# Mutations in a minibinder designed against FliT

The target was the flagellar protein FliT from Alphaproteobacteria.

Target sequence: MNILDSILEKWNRNKDIESLISEGLFSDETAIRSALEILPDLERAPILNQLNEIESAIILYIEEIDQEKKDIKKQLDATLKSAKACLSYGSSIDIQNKGRE

Starting binder sequence: MTKEEMLELLEEAIEEMEELKANPGAAPSKKKRVALKATSTAASAKKMIEAGGGGEIMLRVKLAYKELKQAMAEYYASMLREIMAS

Folding the sequences together gives this model.
């Protein structure tokens, strides 16, 4: 079973892009290209369509990560503001605000 | 998420990056180099947890983990697009 068969089998099983990426199956670009090059022409087009589907799923996964990062930054900002409020209560000097965003 | 769960996730991500580094199946690219550089950020995050990080540290570690996963995903999406374009 070549690397392309492994990628497509896992993708078709449950469409779980995070699990698929975590398997490390995409680490060898040359192996993927070689597997595509040996395919008969009739088999190549459907497989390229599946790879396009996977690429689109990765883009959506990236967008989800970007949203998660924004949420984490909001929580971090809230934690830092709480810490500054505690310090200001204990002293007369407010720490210069670095988070103008 | 516990410190132990985050350490396991970081270790798995670092191992994936070391696998990418050791496997020269394609010419280096800017996206691959960015993904490989994210490994040092993950290693620093691991050290912060091991040093006894609190809630702020855990948030920074989660952020670093997400940045690493995003960089890897960006590299793989770019790679697939190039493969399909050729």
């Amino acid at each position: 079973m070549n690397i392309l068969d492994s990628i497509l089998e896992k993708w078709n099983r449950n469409k779980d892009i995070e699990s698929l990426i975590s398997e490390g199956l995409f680490s060898d670009e040359t192996a993927i290209r070689s597997a595509l090059e040996i395919l008969p022409d009739l088999e190549r087009a459907p497989i390229l369509n599946q790879l396009n589907e996977i690429e689109s799923a990765i883009i959506l996964y990236i967008e989800e990560i970007d949203q998660e990062k924004k949420d984490i930054k909001k929580q971090l900002d809230a934690t830092l503001k709480s810490a500054k409020a505690c310090l200001s209560y204990g002293s007369s000097i407010d720490i210069q605000n670095k988070g103008r965003e | 998420m516990t410190k132990e769960e985050m350490l396991e996730l970081l270790e798995e991500a670092i191992e994936e990056m070391e696998e990418l580094k050791a496997n020269p199946g394609a010419a280096p690219s800017k996206k691959k180099r960015v993904a490989l550089k994210a490994t040092s950020t993950a290693a620093s995050a691991k050290k912060m947890i091991e040093a006894g990080g609190g809630g702020e540290i855990m948030l920074r570690v989660k952020l670093a983990y997400k940045e690493l996963k995003q960089a890897m995903a960006e590299y793989y999406a770019s790679m697939l697009r190039e493969i399909m374009a050729s």

All structures and effects on binding were computed, and none was tested by experiment.

## N23Q

The loop mutation N23Q left predicted binding essentially unchanged. Binder Asn23 had rested against target Asp28, and glutamine, which carries the same amide on a longer side chain, also reached target Ser27. The extra reach brought no evident benefit, and the starting design remained the current lead.

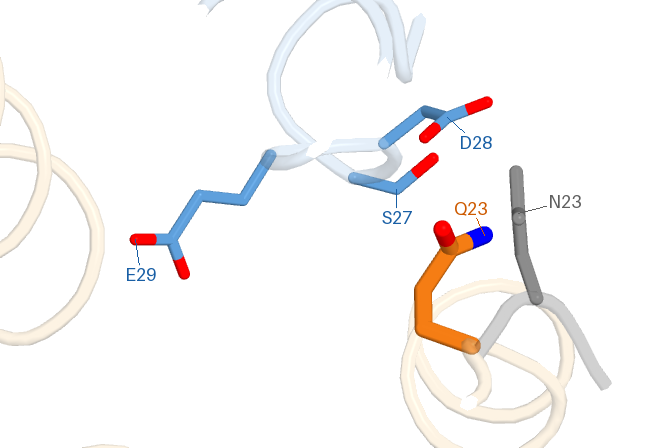
N23Q is shown with the old side chain in gray, the new one in orange, and target Ser27, Asp28 and Glu29 in blue. In every panel, a dashed line is a polar contact in that particular model; the description keeps to bonds found in a majority of the models.

## L63I

The L63I mutant, altered in helix 3, was on a par with the current lead in silico. Binder Leu63 had contacted target Lys69, Ile72 and Lys73. Isoleucine lost Lys69 but kept the others, so a similarly sized hydrophobic residue appeared adequate here. The mutation was not retained.

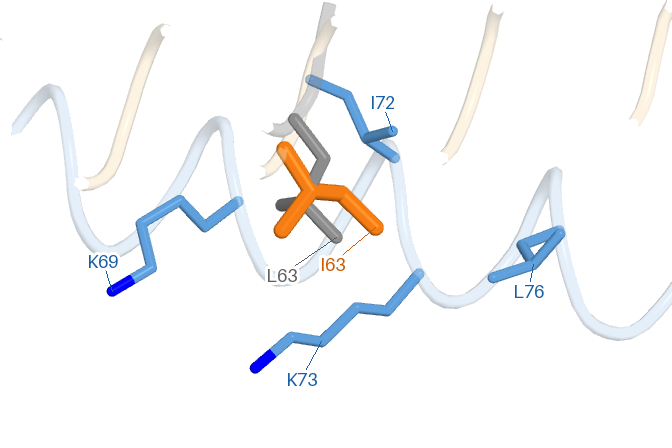
L63I is shown beside target Lys69, Ile72, Lys73 and Leu76.

## K32L/M84Y

Predicted binding was stronger with K32L/M84Y. Binder position 32, in helix 2, had no persistent target contact as either lysine or leucine. Near the end of helix 3, Met84 had touched target Leu51, Asn52 and Glu55, whereas the larger tyrosine lay against Leu48 and Asn52.

Elsewhere, the backbone of binder Ala26 and Ala27 formed hydrogen bonds to target Glu29, binder Glu82 no longer sat close to that like charge, and binder Leu80 reached target Ile54. Any of these shifts could have helped, and neither mutation could be credited alone. The double mutant became the current lead.

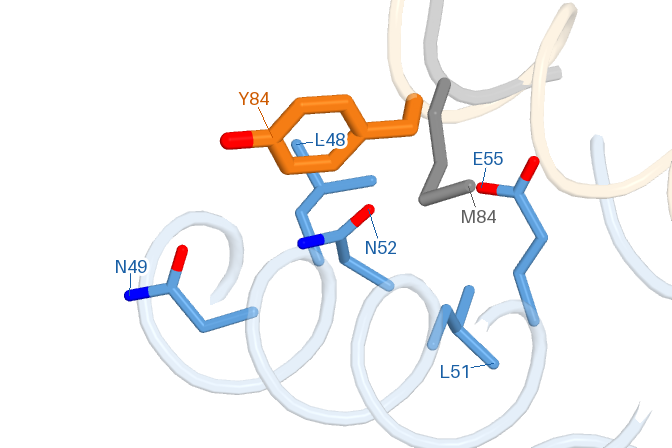
M84Y is shown with target Leu48, Asn49, Leu51, Asn52 and Glu55.

## S40A

S40A, in helix 2, underperformed the current lead in silico. Neither serine nor alanine consistently touched the target, so direct contacts did not explain the result. The effect may have been indirect: the binder's backbone hydrogen bonds to target Glu29 disappeared, and binder Glu82 again approached that carboxylate. Ser40 was kept.

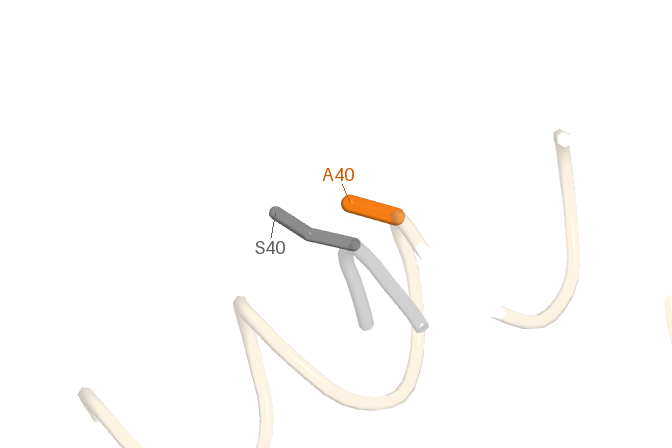
S40A is shown with the old binder overlaid on the new pose and no target residue near enough to draw.

## S29E/E67D

The S29E/E67D mutant was inferior by the score. Binder position 29, in helix 2, lacked a stable target contact before and after. In helix 3, Glu67 had lain against target Lys69, and the shorter aspartate formed a salt bridge with it, while binder Gln70 lost contact with target Ile62. The new charge pair thus did not ensure a gain, although this mutant alone could not show which mutation was costly. It was set aside.

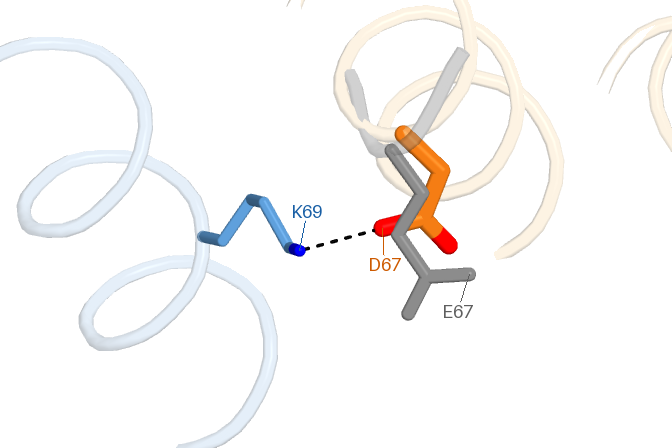
E67D is shown next to target Lys69.

## L20Q/E56N

By the model, L20Q/E56N was less likely to bind than the current lead. Binder Leu20, in helix 1, had rested on target Ser27, which glutamine only grazed. In helix 3, Glu56 had lain along target Leu76 and Leu80, whereas the shorter asparagine met Thr79 instead. Binder Leu59 also lost target Ile72. Reduced cover of nonpolar surface was a plausible cause, and neither mutation was carried forward.

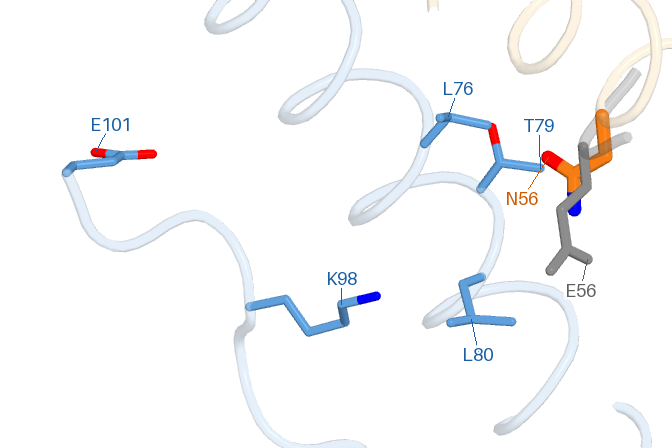
E56N is shown with nearby target residues, including Leu76, Thr79 and Leu80.

## E56N/Y76I

Combining E56N with Y76I gave weaker predicted binding. Binder Asn56 again exchanged target Leu76 and Leu80 for Thr79. Further along helix 3, Tyr76 had contacted target Ile21, Phe26 and Ser27; isoleucine kept Ile21 and Phe26 but traded Ser27 for Ile58. Because this mutant and the preceding one shared E56N, suspicion fell on that mutation, though it was not isolated. The current lead stood.

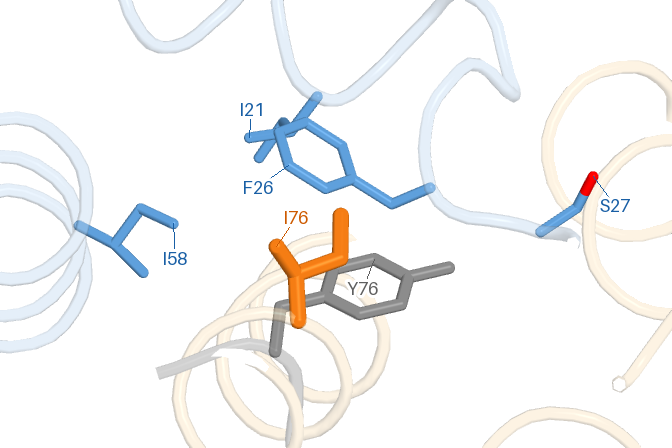
Y76I is shown among target Ile21, Phe26, Ser27 and Ile58.

## L80S

L80S, in helix 3, was inferior to the current lead by the score. Binder Leu80 had nestled against target Phe26, Ile54 and Glu55, while serine made only marginal contact with Glu55. The small, polar side chain probably left the hydrophobic surface of Phe26 and Ile54 poorly covered. Leucine was retained.

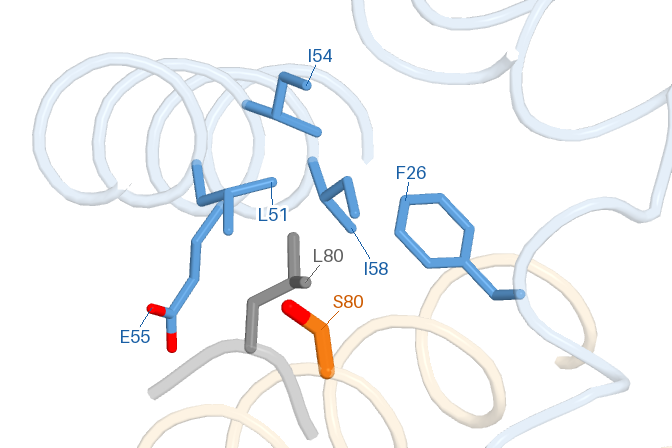
L80S is shown with target Phe26, Leu51, Ile54, Glu55 and Ile58.

## K66L/Y76F

The helix 3 mutant K66L/Y76F underperformed in silico. Binder Lys66 had formed a salt bridge with target Glu68 and touched target Lys69. Leucine contacted both, as well as Ile65, but could not pair with the charge. Phenylalanine at binder position 76 kept target Ile21 and Phe26 but, lacking the hydroxyl, no longer reached Ser27. The removal of either polar group could have been responsible, and both mutations were dropped.

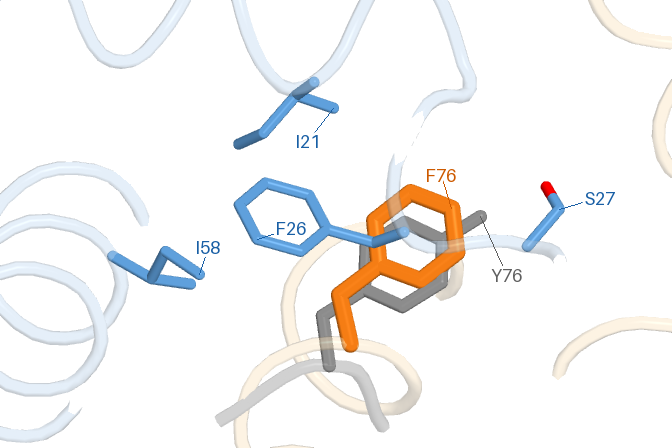
Y76F is shown beside target Ile21, Phe26, Ser27 and Ile58.

## A73W/Y76H

Predicted binding was much weaker for A73W/Y76H. Binder Ala73, in helix 3, had fitted against target Tyr61 and Ile62. Tryptophan additionally touched Ile17, Glu18, Ile21, Ile58 and Ile65, while histidine at binder position 76 kept target Ile21 and Phe26 and lost Ser27. The bulky indole may have crowded a closely fitting site despite its wider contacts, or the more polar histidine may have suited its hydrophobic neighbors poorly. The mutant was not adopted.

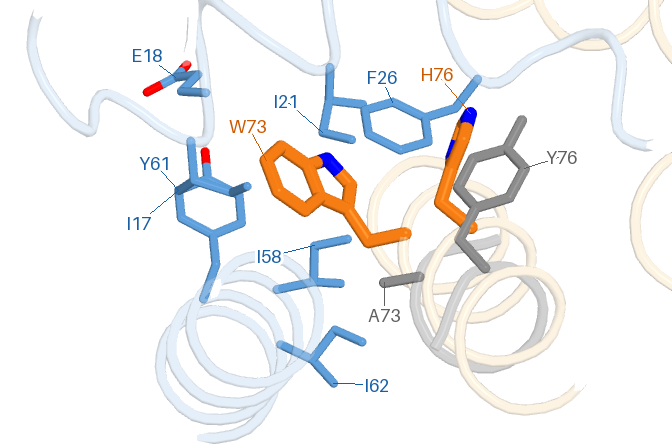
A73W/Y76H is shown with target Ile17, Glu18, Ile21, Phe26, Ile58, Tyr61 and Ile62.

## S29E

On its own, S29E outperformed the current lead in silico by a wide margin. The new glutamate made no lasting target contact, but its neighbors in helix 2 did. Binder Lys31 gained a salt bridge with target Glu29, and binder Leu32 settled against target Ser27 and Asp28. Meanwhile, binder Leu20 left target Ser27, and the backbone hydrogen bonds from binder Ala26 and Ala27 were lost, showing that they were dispensable in this arrangement.

The mutation therefore seemed to act indirectly, perhaps by repositioning helix 2. Since S29E/E67D had underperformed on the same background, the comparison pointed to E67D as the liability in that pair. The S29E mutant became the current lead.

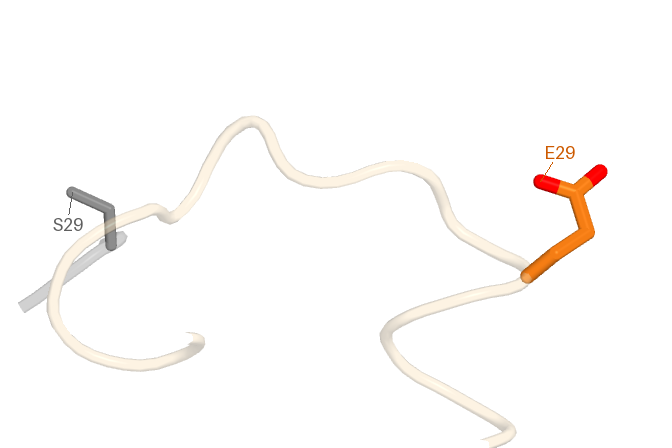
S29E is shown with the old binder superposed on the new pose and no target residue within drawing range.

## Y76P

Y76P made the binder far less likely to bind, by the model. In the current lead, Tyr76 contacted target Ile21, Phe26 and Ser27 and was hydrogen-bonded to Ser27. Proline kept only Phe26, and binder Met72 also lost target Ile21. Proline lacks a backbone amide hydrogen, so it may have disturbed helix 3 as well as removing the aromatic ring. Tyrosine was kept.

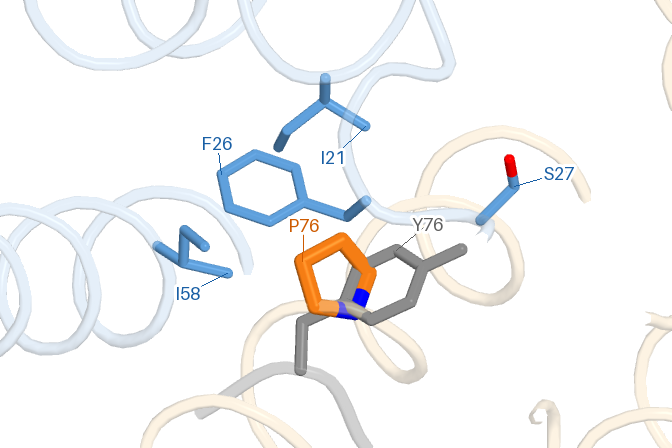
Y76P is shown facing target Ile21, Phe26, Ser27 and Ile58.

## Y84M

The reversion Y84M was equivalent to the current lead by the score. Binder Tyr84 had contacted target Leu48 and Asn52, with hydrogen bonds to Asn52 and Glu55. Methionine gave up those bonds and lay against Leu51, Asn52 and Glu55. Either large side chain appeared to serve. This hinted that K32L had contributed to the earlier gain, although the background now differed by S29E. Tyr84 stayed in place.

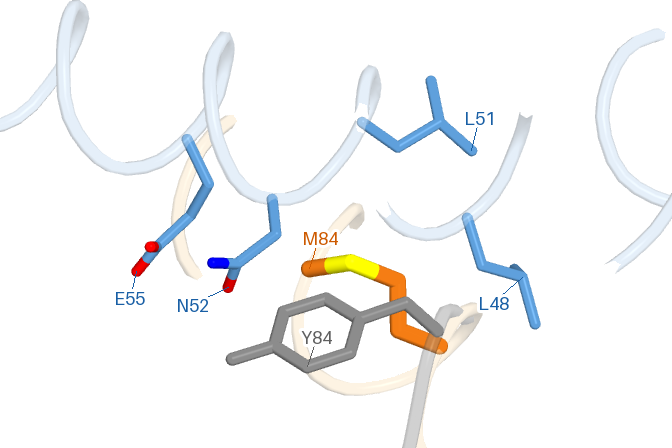
Y84M is shown with target Leu48, Leu51, Asn52 and Glu55.

## R60K

With R60K, in helix 3, predicted binding stayed about the same. Binder Arg60 had leaned on target Leu76, whereas lysine preserved the positive charge but scarcely reached that residue. The contact apparently contributed little, and the current lead was unchanged.

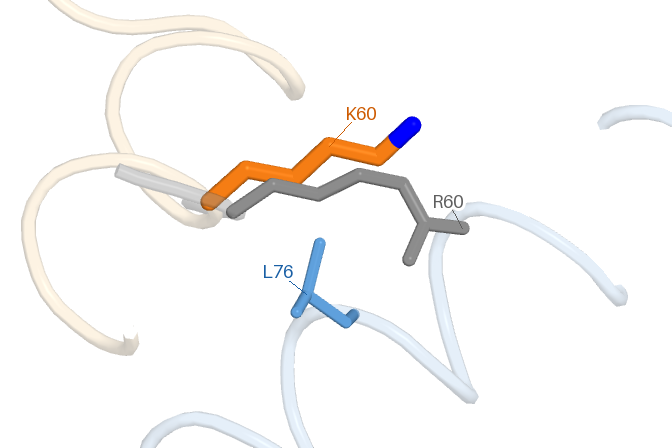
R60K is shown next to target Leu76.

## L63M

L63M matched the current lead in silico. Methionine contacted target Lys69, Ile72 and Lys73, just as leucine had, although binder Arg60 lost target Leu76. Together with L63I, this suggested that the site tolerated medium-sized hydrophobic residues of different shapes. Leu63 was retained.

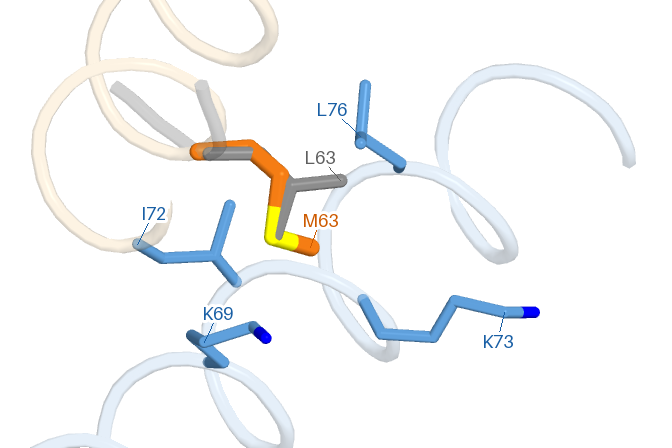
L63M is shown among target Lys69, Ile72, Lys73 and Leu76.

## K69F/Y76V

By the model, the helix 3 mutant K69F/Y76V was about as likely to bind as the current lead. Binder Lys69 had donated a hydrogen bond to target Ser22, while phenylalanine spread across Glu18, Ile21, Ser22 and Tyr61. Valine at binder position 76 kept target Phe26 and gained Ile58 but lost Ile21 and Ser27. The new ring may have compensated for the missing tyrosine by covering Ile21, but neither mutation was examined alone. The pair was not carried forward.

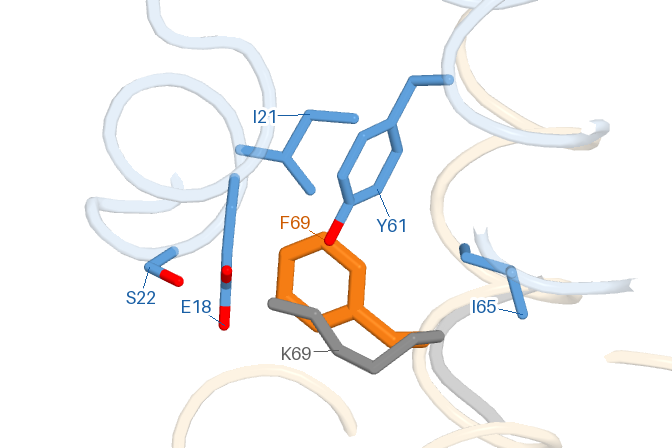
K69F is shown with target Glu18, Ile21, Ser22, Tyr61 and Ile65.

## Final design: S29E/K32L/M84Y

The best design overall carried S29E/K32L/M84Y. It was far superior to the starting design by the score, and its interface was predicted with confidence.

Final binder sequence: MTKEEMLELLEEAIEEMEELKANPGAAPEKKLRVALKATSTAASAKKMIEAGGGGEIMLRVKLAYKELKQAMAEYYASMLREIYAS

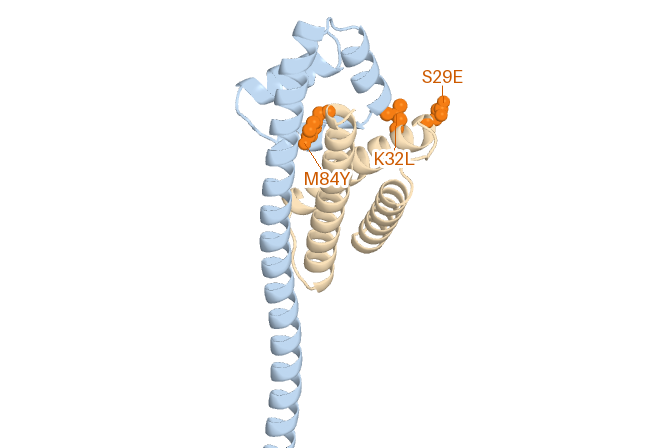
The final complex is shown with the target in pale blue, the binder in pale orange, and the side chains changed by S29E/K32L/M84Y as orange spheres.

## What the predictions favored against FliT

The predictions favored a long binder helix presenting a mostly hydrophobic face to the target. Support was clearest for Leu80, covering target Phe26 and Ile54, and for Tyr76, which lay on target Ile21 and Phe26 and hydrogen-bonded to Ser27. Replacing Tyr76 was tolerated only when valine was paired with phenylalanine at binder position 69. Small alanines at binder positions 73 and 77 fitted against target Tyr61, Ile62 and Ile58. Binder position 63 accepted leucine, isoleucine or methionine, and position 84 tyrosine or methionine. Binder Lys66 and Arg81 paired with target Glu68 and Glu55, respectively, although their individual value was not established.

The model also favored a second contact area on helix 2, with binder Lys31 opposite target Glu29 and binder Leu32 on target Ser27 and Asp28. This arrangement appeared with glutamate at binder position 29, which itself lay outside the interface.

The changes to avoid in the binder, by these predictions, were proline at position 76, a small polar residue at 80, aspartate at 67 and alanine at 40. Tryptophan at 73, asparagine at 56, glutamine at 20 and loss of the charge at 66 were also suspect, but each was seen only alongside another mutation.